# Nanobody side chains at the surface of ribosomal protein S8

An arginine projects from a helix of the target, 30S ribosomal protein S8 from a Candidatus Aenigmatarchaeota archaeon, offering both a positive tip and a long stem for nonpolar contact. The binder is a 122-residue nanobody. All structures here are computed, as is every judgment that a replacement strengthens, weakens or maintains binding.

Target sequence: MSRDTLGEGLTKIRNAENAGHKKCVVKGSKLLKAVLEVMQRYGYVGDLKVIESVPKLIEVELLGKINYCKAIKPRFSVGKNEFVKYEKRFLPGSDIGILIVSTSKGIMSHHEAKKLGIGGKLLAYVY

Starting nanobody: QVQLVESGGGSVQPGESLRLSCQASGRLSDFIVVAWYRQAPGKQRELVARITEQGITNYGDSAWGRFTISRDNTRNTVYLQMTSLNVEDTAVYYCNGIRLVVSSLGPYEHYWGRGTQVTVSS

Here is the predicted structure of the unmutated complex.
């Protein structure tokens, strides 16, 4: 009985992207939507349409821009100066892809967190 | 106060090129994303192109293969190079930016320029 909407959602998106689909419908949660908004801002997904149903759904436009994405477990705590360690672990290069981080200022990319000088908990990565 | 100001619009014939500019009055490097949108009369606004601070680009279907977005932080300017223009590209083109700041309303401020008209006609 898993309530891991983030992990399940990102897996479904990755599988749909690999299958060449143009859209993917996932279960909505506040956390998953915030992660998808970061991914959208960086061009990994297109439009997001929230479907107000029970359960809430999110329709995600797929752009063919995701090589891989996955939720990070456990959600490692990362200090403001420790992002390079996890970039090397999860991303194919320091300038390729993003880590998505839960911070005191909201959910954002590691680039944004570094610019603000804050750390947080790692949620996911995409490249 | 930070503003985004578009320029470079005008009237051209089909097949011609234009370059639009979006200049930030503050530091462009504070903008994590800058995008061009367009809106033709009676139609919904649509994404044309987007570029991140890291140089990652993304293009809408209407721009595919014909338009190029680039950013020059030293000139505080984002460019949209448009080639092979056709009458369907006639629209007001808007610059949009997301600036990373610390405020009580969250870390993101959104800015829109006033737009620049592009008209393609024979």
């Amino acid at each position: 009985m898993s309530r891991d909407t983030l992990g399940e959602g990102l897996t479904k998106i990755r599988n749909a992207e690999n299958a060449g689909h143009k859209k993917c419908v996932v279960k909505g949660s506040k956390l998953l939507k915030a992660v998808l908004e970061v991914m959208q801002r960086y061009g990994y997904v297109g439009d997001l349409k929230v479907i107000e149903s029970v359960p809430k759904l999110i329709e995600v436009e797929l752009l063919g821009k995701i090589n891989y994405c996955k939720a990070i477990k456990p959600r490692f705590s990362v200090g403001k100066n420790e992002f390079v360690k996890y970039e090397k672990r999860f991303l194919p290069g320091s300038d390729i892809g993003i880590l998505i981080v839960s911070t005191s200022k909201g959910i954002m990319s590691h680039h944004e967190a570094k610019k603000l000088g804050i750390g947080g908990k790692l949620l996911a990565y995409v490249y | 106060q930070v503003q985004l100001v578009e320029s470079g619009g005008g009237s051209v014939q089909p097949g011609e090129s234009l370059r639009l500019s979006c200049q930030a009055s503050g530091r462009l490097s504070d903008f994590i994303v800058v995008a061009w949108y367009r809106q033709a009369p009676g139609k919904q606004r649509e994404l044309v192109a987007r570029i991140t601070e890291q140089g990652i680009t993304n293009y809408g279907d209407s721009a595919w293969g014909r338009f190029t977005i680039s950013r020059d932080n030293t000139r505080n300017t984002v460019y949209l190079q448009m080639t092979s223009l056709n009458v369907e590209d006639t629209a007001v083109y808007y610059c949009n930016g997301i600036r990373l700041v610390v405020s009580s309303l969250g870390p993101y401020e959104h800015y829109w320029g006033r737009g620049t008209q592009v008209t393609v006609s024979s």

Numbering runs sequentially along each chain, without an antibody scheme. In the starting model, the target's arginine, Arg41, meets nanobody Ile32 and Val33 from the CDR1 loop and Ile98 and Tyr108 from CDR3. CDR2 lies by target Tyr42 and Gly43, and a second target helix presents His111, Glu112, Lys115 and Leu116. Every replacement is in the nanobody, and each mutant is compared with the parent sequence, the best design up to that point.

Mutant 1. Glu53→Met is predicted to bind more weakly. In the parent sequence, this CDR2 glutamate forms a salt bridge with target Lys115. Methionine has similar reach but no charge, and the mutant cannot be placed reliably on the target. Loss of the ion pair is the likely cause.

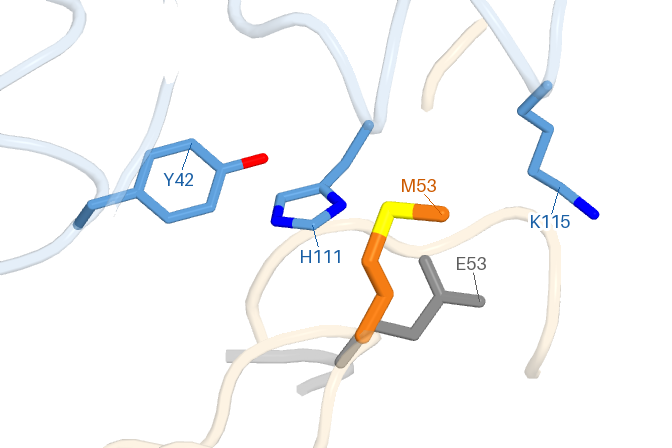
Glu53→Met near target Tyr42, His111 and Lys115, with the old side chain gray, the new one orange and target residues blue. Throughout, dashed lines are the polar contacts of just the one model drawn; the text counts only contacts that most of the models share.

Mutant 2. Val33→Ile, Thr52→Ile and Asn58→Asp together are predicted to bind far worse. The original residues rest against target Arg41, Tyr42 and Gly43, respectively. The replacements add bulk at the first two positions and charge at the third, and no dependable complex emerges. Their separate effects cannot be read from this mutant.

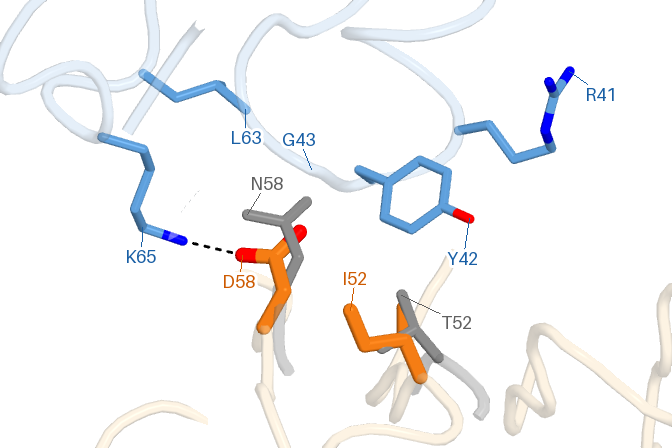
Asn58→Asp and Thr52→Ile beside target Arg41, Tyr42 and Gly43.

Mutant 3. With Asp30→Val, predicted binding is much weaker. The CDR1 aspartate only grazes target Lys115, yet the mutant's position on the target becomes uncertain. So faint a contact does not explain the result, though charge attraction or the loop's shape may contribute.

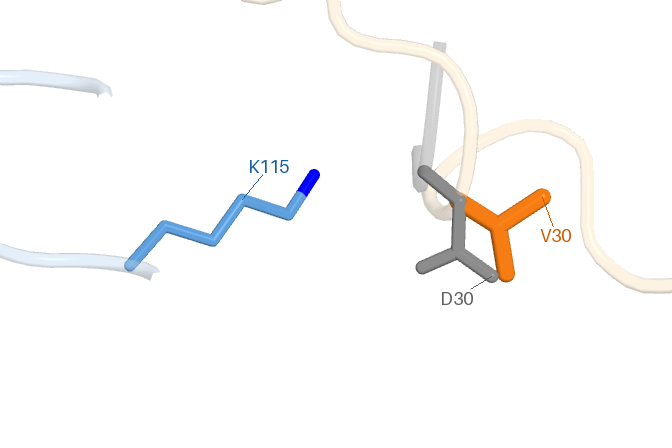
Asp30→Val near target Lys115.

Mutant 4. Arg50→Ser is expected to bind worse. The long CDR2 arginine brushes target Gln40, Arg41 and Gly43, whereas the serine mutant has no trustworthy placement. Serine probably lacks the reach to meet this end of the helix.

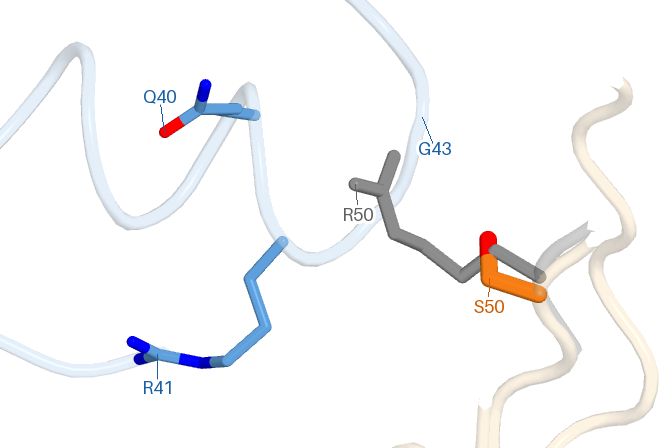
Arg50→Ser with target Gln40, Arg41 and Gly43.

Mutant 5. Pro107→Leu is predicted to bind more tightly. Proline, in CDR3, only skims target Lys105 and Met108, while leucine settles against Lys105 and Leu116. Its branched side chain plausibly suits the lysine's hydrocarbon stem and the nonpolar leucine. Although nanobody Ile32 loses contact with target Arg41, this mutant becomes the parent sequence.

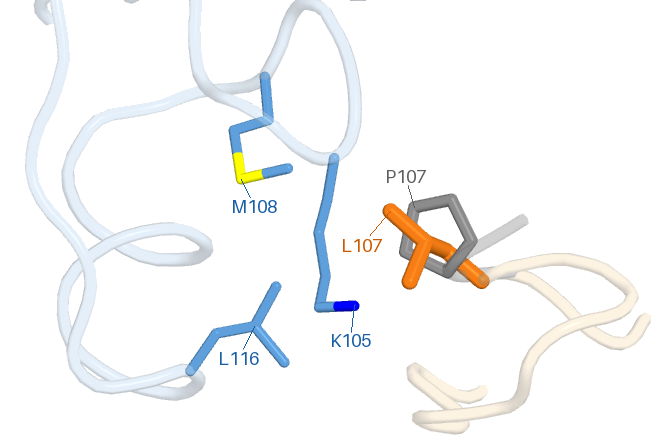
Pro107→Leu among target Lys105, Met108 and Leu116.

Mutant 6. For Tyr108→Glu, the prediction is much weaker binding. This CDR3 tyrosine lies against target Arg41 and Glu112 and hydrogen-bonds to both. Glutamate might pair with the arginine, but it removes the ring and brings negative charge near Glu112. Either could explain why no reliable complex forms in the model.

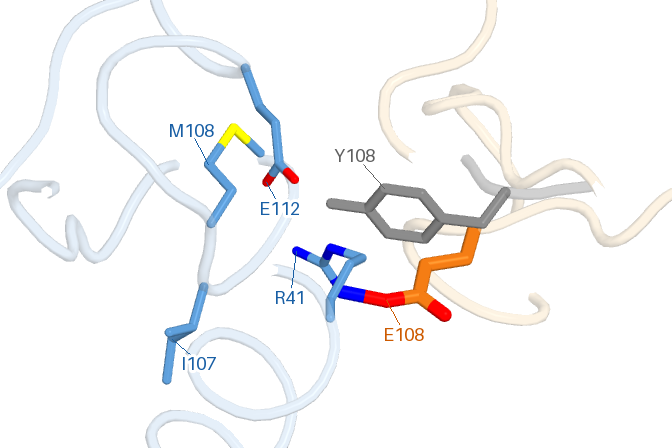
Tyr108→Glu beside target Arg41, Met108 and Glu112.

Mutant 7. Combining Glu53→Met, Leu100→Phe and Ser103→Gly gives far worse predicted binding. Met53 leans on target Tyr42 in place of the salt bridge to Lys115. Phe100 keeps leucine's partners, target Glu112, Lys115 and Leu116, and position 103 has no lasting contact before or after.

Elsewhere, nanobody Asp30 pairs with target Lys115, Ile32 regains Arg41, and Gln54 moves from His111 to Tyr42, while nanobody Leu107 loses both its partners. New contacts evidently need not mean a better design. Met53 is suspect from mutant 1, but the others may share the cost.

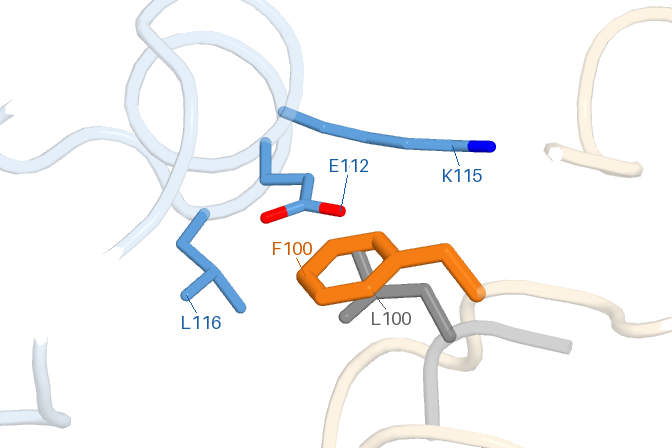
Leu100→Phe against target Glu112, Lys115 and Leu116.

Mutant 8. Arg50→Gly, Ile56→Leu and Tyr108→Phe are predicted to bind far more weakly, leaving no credible docked arrangement. Glycine removes the side chain that approaches target Gln40, Arg41 and Gly43. Leucine reshapes a marginal contact with target Tyr42 and Tyr44, and phenylalanine lacks tyrosine's hydrogen-bonding hydroxyl. The hydroxyl's own worth remains unresolved, since the replacements come together.

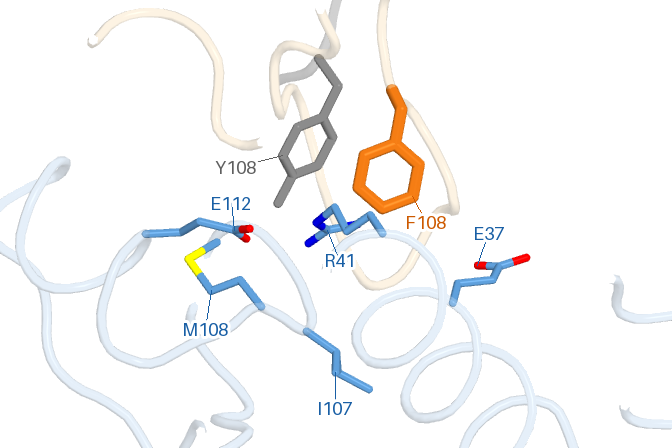
Tyr108→Phe near target Arg41 and Glu112, with the mutant laid onto the parent's pose.

Mutant 9. Leu107→Phe is predicted to bind worse. Where leucine meets target Lys105 and Leu116, phenylalanine makes no persistent contact. Both are hydrophobic, so shape seems to matter, with a branched chain fitting better than a broad, rigid ring.

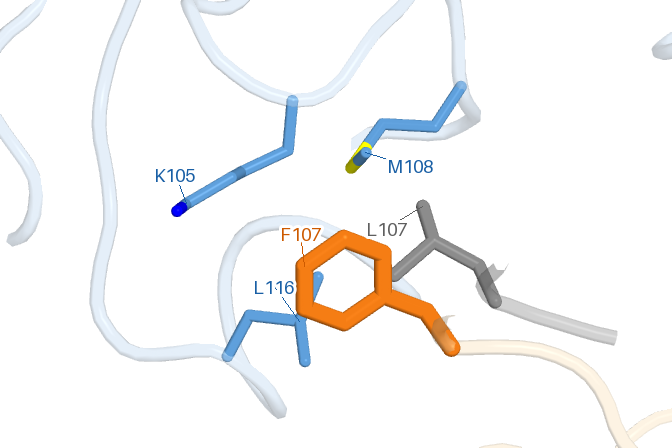
Leu107→Phe near target Lys105, Met108 and Leu116.

Mutant 10. With Glu53→Val, Tyr59→Phe and Leu107→His, the nanobody is expected to bind much worse. Valine cannot form the salt bridge to target Lys115, phenylalanine alters a residue that scarcely reaches target Lys65, and histidine puts a polar ring where leucine met target Lys105 and Leu116. The complex is too uncertain to interpret, and no single replacement can be blamed.

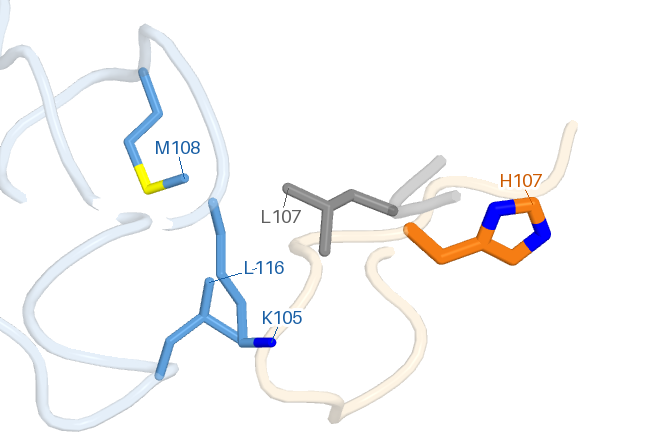
Leu107→His near target Lys105 and Leu116, with the mutant superimposed on the parent's pose.

Mutant 11. Glu53→Ile is predicted to bind far more weakly, with no settled position on the target. Like methionine and valine, isoleucine offers target Lys115 no opposite charge. Every nonpolar replacement tried here belongs to a poorer mutant, suggesting that the salt bridge matters.

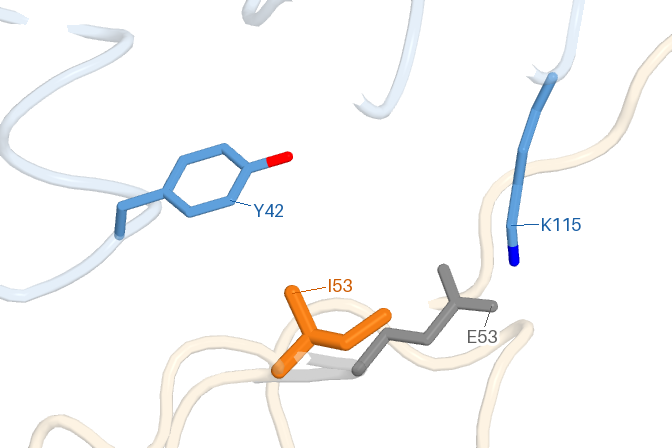
Glu53→Ile beside target Tyr42 and Lys115.

Mutant 12. Gln54→Leu is predicted to bind better. Glutamine rests on target His111, whereas leucine also reaches Tyr42 and Gly97. Aromatic rings and a glycine offer a surface that probably suits hydrocarbon better than an amide.

Nanobody Ile32 trades target Glu112 for Arg41 and Tyr42, and nanobody Arg50 gains a hydrogen bond to the Arg41 backbone. Nanobody Leu107 loses target Leu116. Leu54 joins Leu107 in the parent sequence.

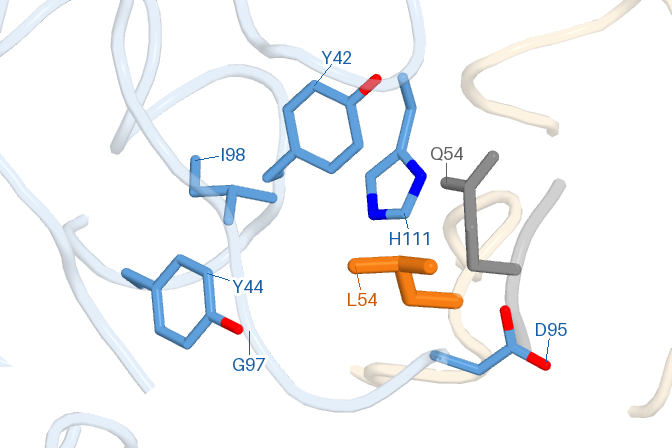
Gln54→Leu among target Tyr42, Gly97 and His111.

Mutant 13. Val33→Tyr, Leu54→Ile and Ile56→Val together are predicted to bind more tightly. Tyr33 lies against target Arg41 as valine did, now with a ring that can suit arginine's flat tip. Ile54 keeps leucine's partners and adds target Tyr44. The smaller Val56 retains the contacts that Ile56 by now makes with target Gly43 and Tyr44.

Nanobody Ile32 also regains target Glu112, and nanobody Asn58 comes against Gly43. A closer fit is a reasonable inference, but the credit belongs to the group. All three replacements enter the parent sequence.

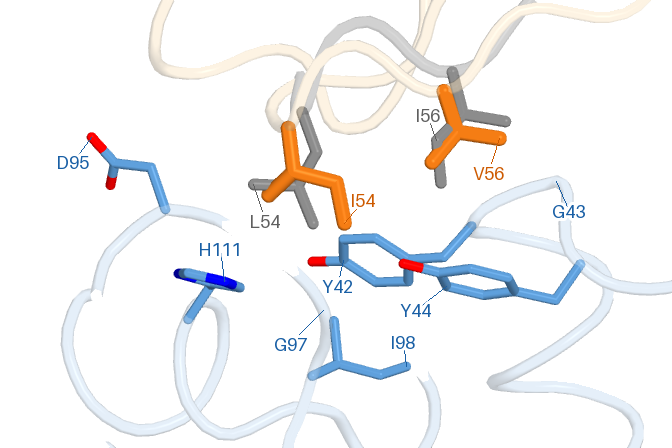
Leu54→Ile and Ile56→Val by target Tyr42, Gly43, Tyr44, Gly97 and His111.

Mutant 14. Tyr33→Ser, Leu100→Ile and Tyr108→Ile give much weaker predicted binding. Ser33 hardly reaches target Arg41. Ile100 keeps target Glu112 but loses Lys115 and Leu116, and Ile108 retains only a nonpolar contact with Arg41. The nanobody shifts, and its Arg50 loses a hydrogen bond, which in this parent goes to the target Gln40 backbone. Removing both rings around Arg41 may be costly, although Ile100 could also contribute.

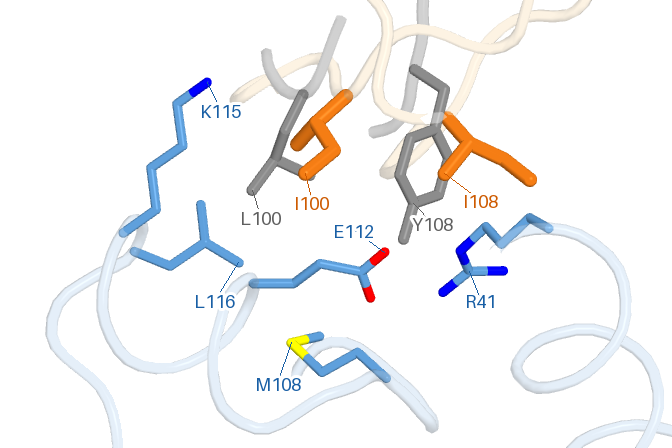
Leu100→Ile and Tyr108→Ile near target Arg41, Glu112, Lys115 and Leu116.

Mutant 15. Asn58→Asp, now on its own, is predicted to bind worse. Asparagine sits against target Gly43 and hydrogen-bonds to its backbone, while aspartate merely grazes target Leu63. The shapes are nearly identical, so the likely difference is that asparagine can donate a hydrogen bond to a backbone carbonyl and charged aspartate cannot.

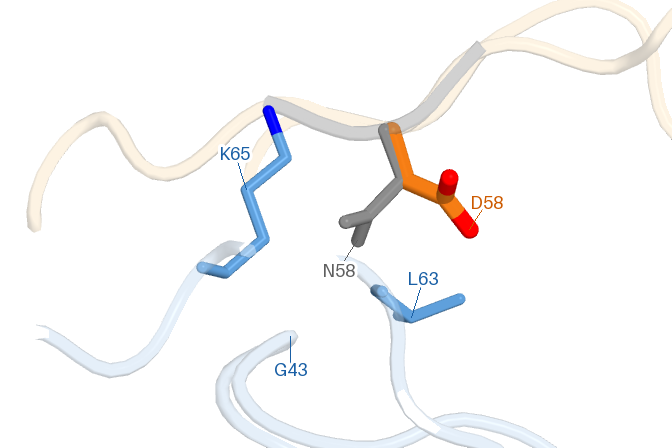
Asn58→Asp with target Gly43, Leu63 and Lys65.

Mutant 16. Leu100→Tyr is expected to bind far more weakly. Leucine nestles against target Glu112, Lys115 and Leu116, but the tyrosine mutant yields no reliable placement. Phenylalanine keeps those contacts in mutant 7, so ring size alone may not explain this; the hydroxyl's extra length and polarity could matter.

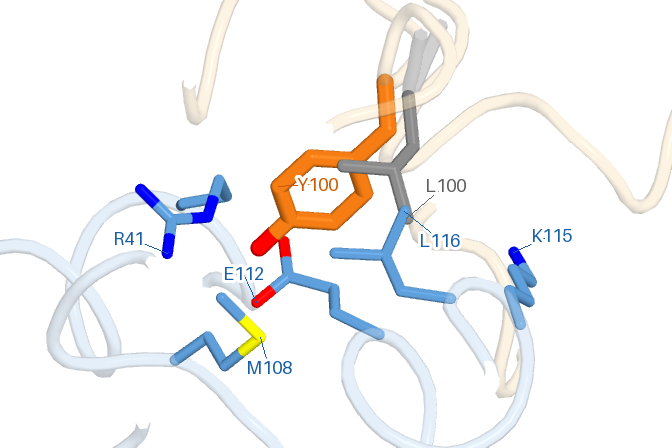
Leu100→Tyr near target Glu112, Lys115 and Leu116, with the mutant overlaid on the parent's pose.

The best design overall is mutant 13, which differs from the start by Val33→Tyr, Gln54→Ile, Ile56→Val and Pro107→Leu. It is predicted to bind far better than the starting nanobody, and its interface is modelled with confidence.

Final nanobody: QVQLVESGGGSVQPGESLRLSCQASGRLSDFIYVAWYRQAPGKQRELVARITEIGVTNYGDSAWGRFTISRDNTRNTVYLQMTSLNVEDTAVYYCNGIRLVVSSLGLYEHYWGRGTQVTVSS

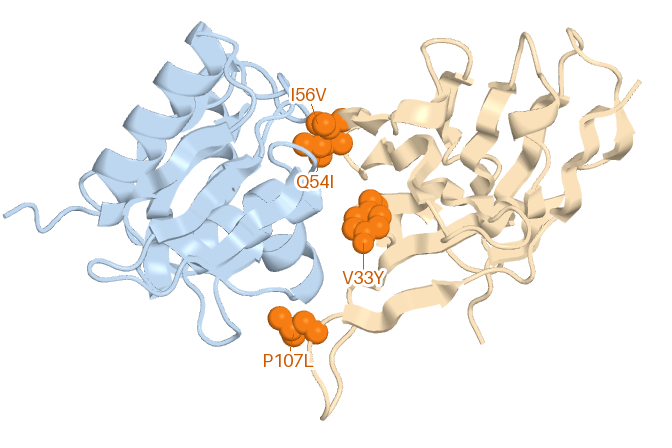
The whole final complex, with the target pale blue, the nanobody pale orange and side chains that differ from the start as orange spheres.

The predictions favor a binder that surrounds target Arg41 with rings and aliphatic side chains: Ile32, Tyr33, Ile98 and Tyr108, the last hydrogen-bonding to both Arg41 and Glu112. They favor branched hydrophobic residues at nanobody position 54, against target Tyr42, Tyr44, Gly97 and His111, and at neighboring 56. Leucine is preferred at nanobody position 100, against the second helix, and at 107, beside target Lys105.

Polar partners complete the preferred interface. Nanobody Glu53 pairs with target Lys115 and hydrogen-bonds to Tyr42, while nanobody Arg50 and Asn58 bond to the target backbone at Gln40 and Gly43. Nanobody Asp30 is worth retaining despite its faint contact. The predictions argue against nonpolar residues at nanobody position 53, a short side chain at 50, negative charge at 58 or 108, and aromatic rings at 100 or 107.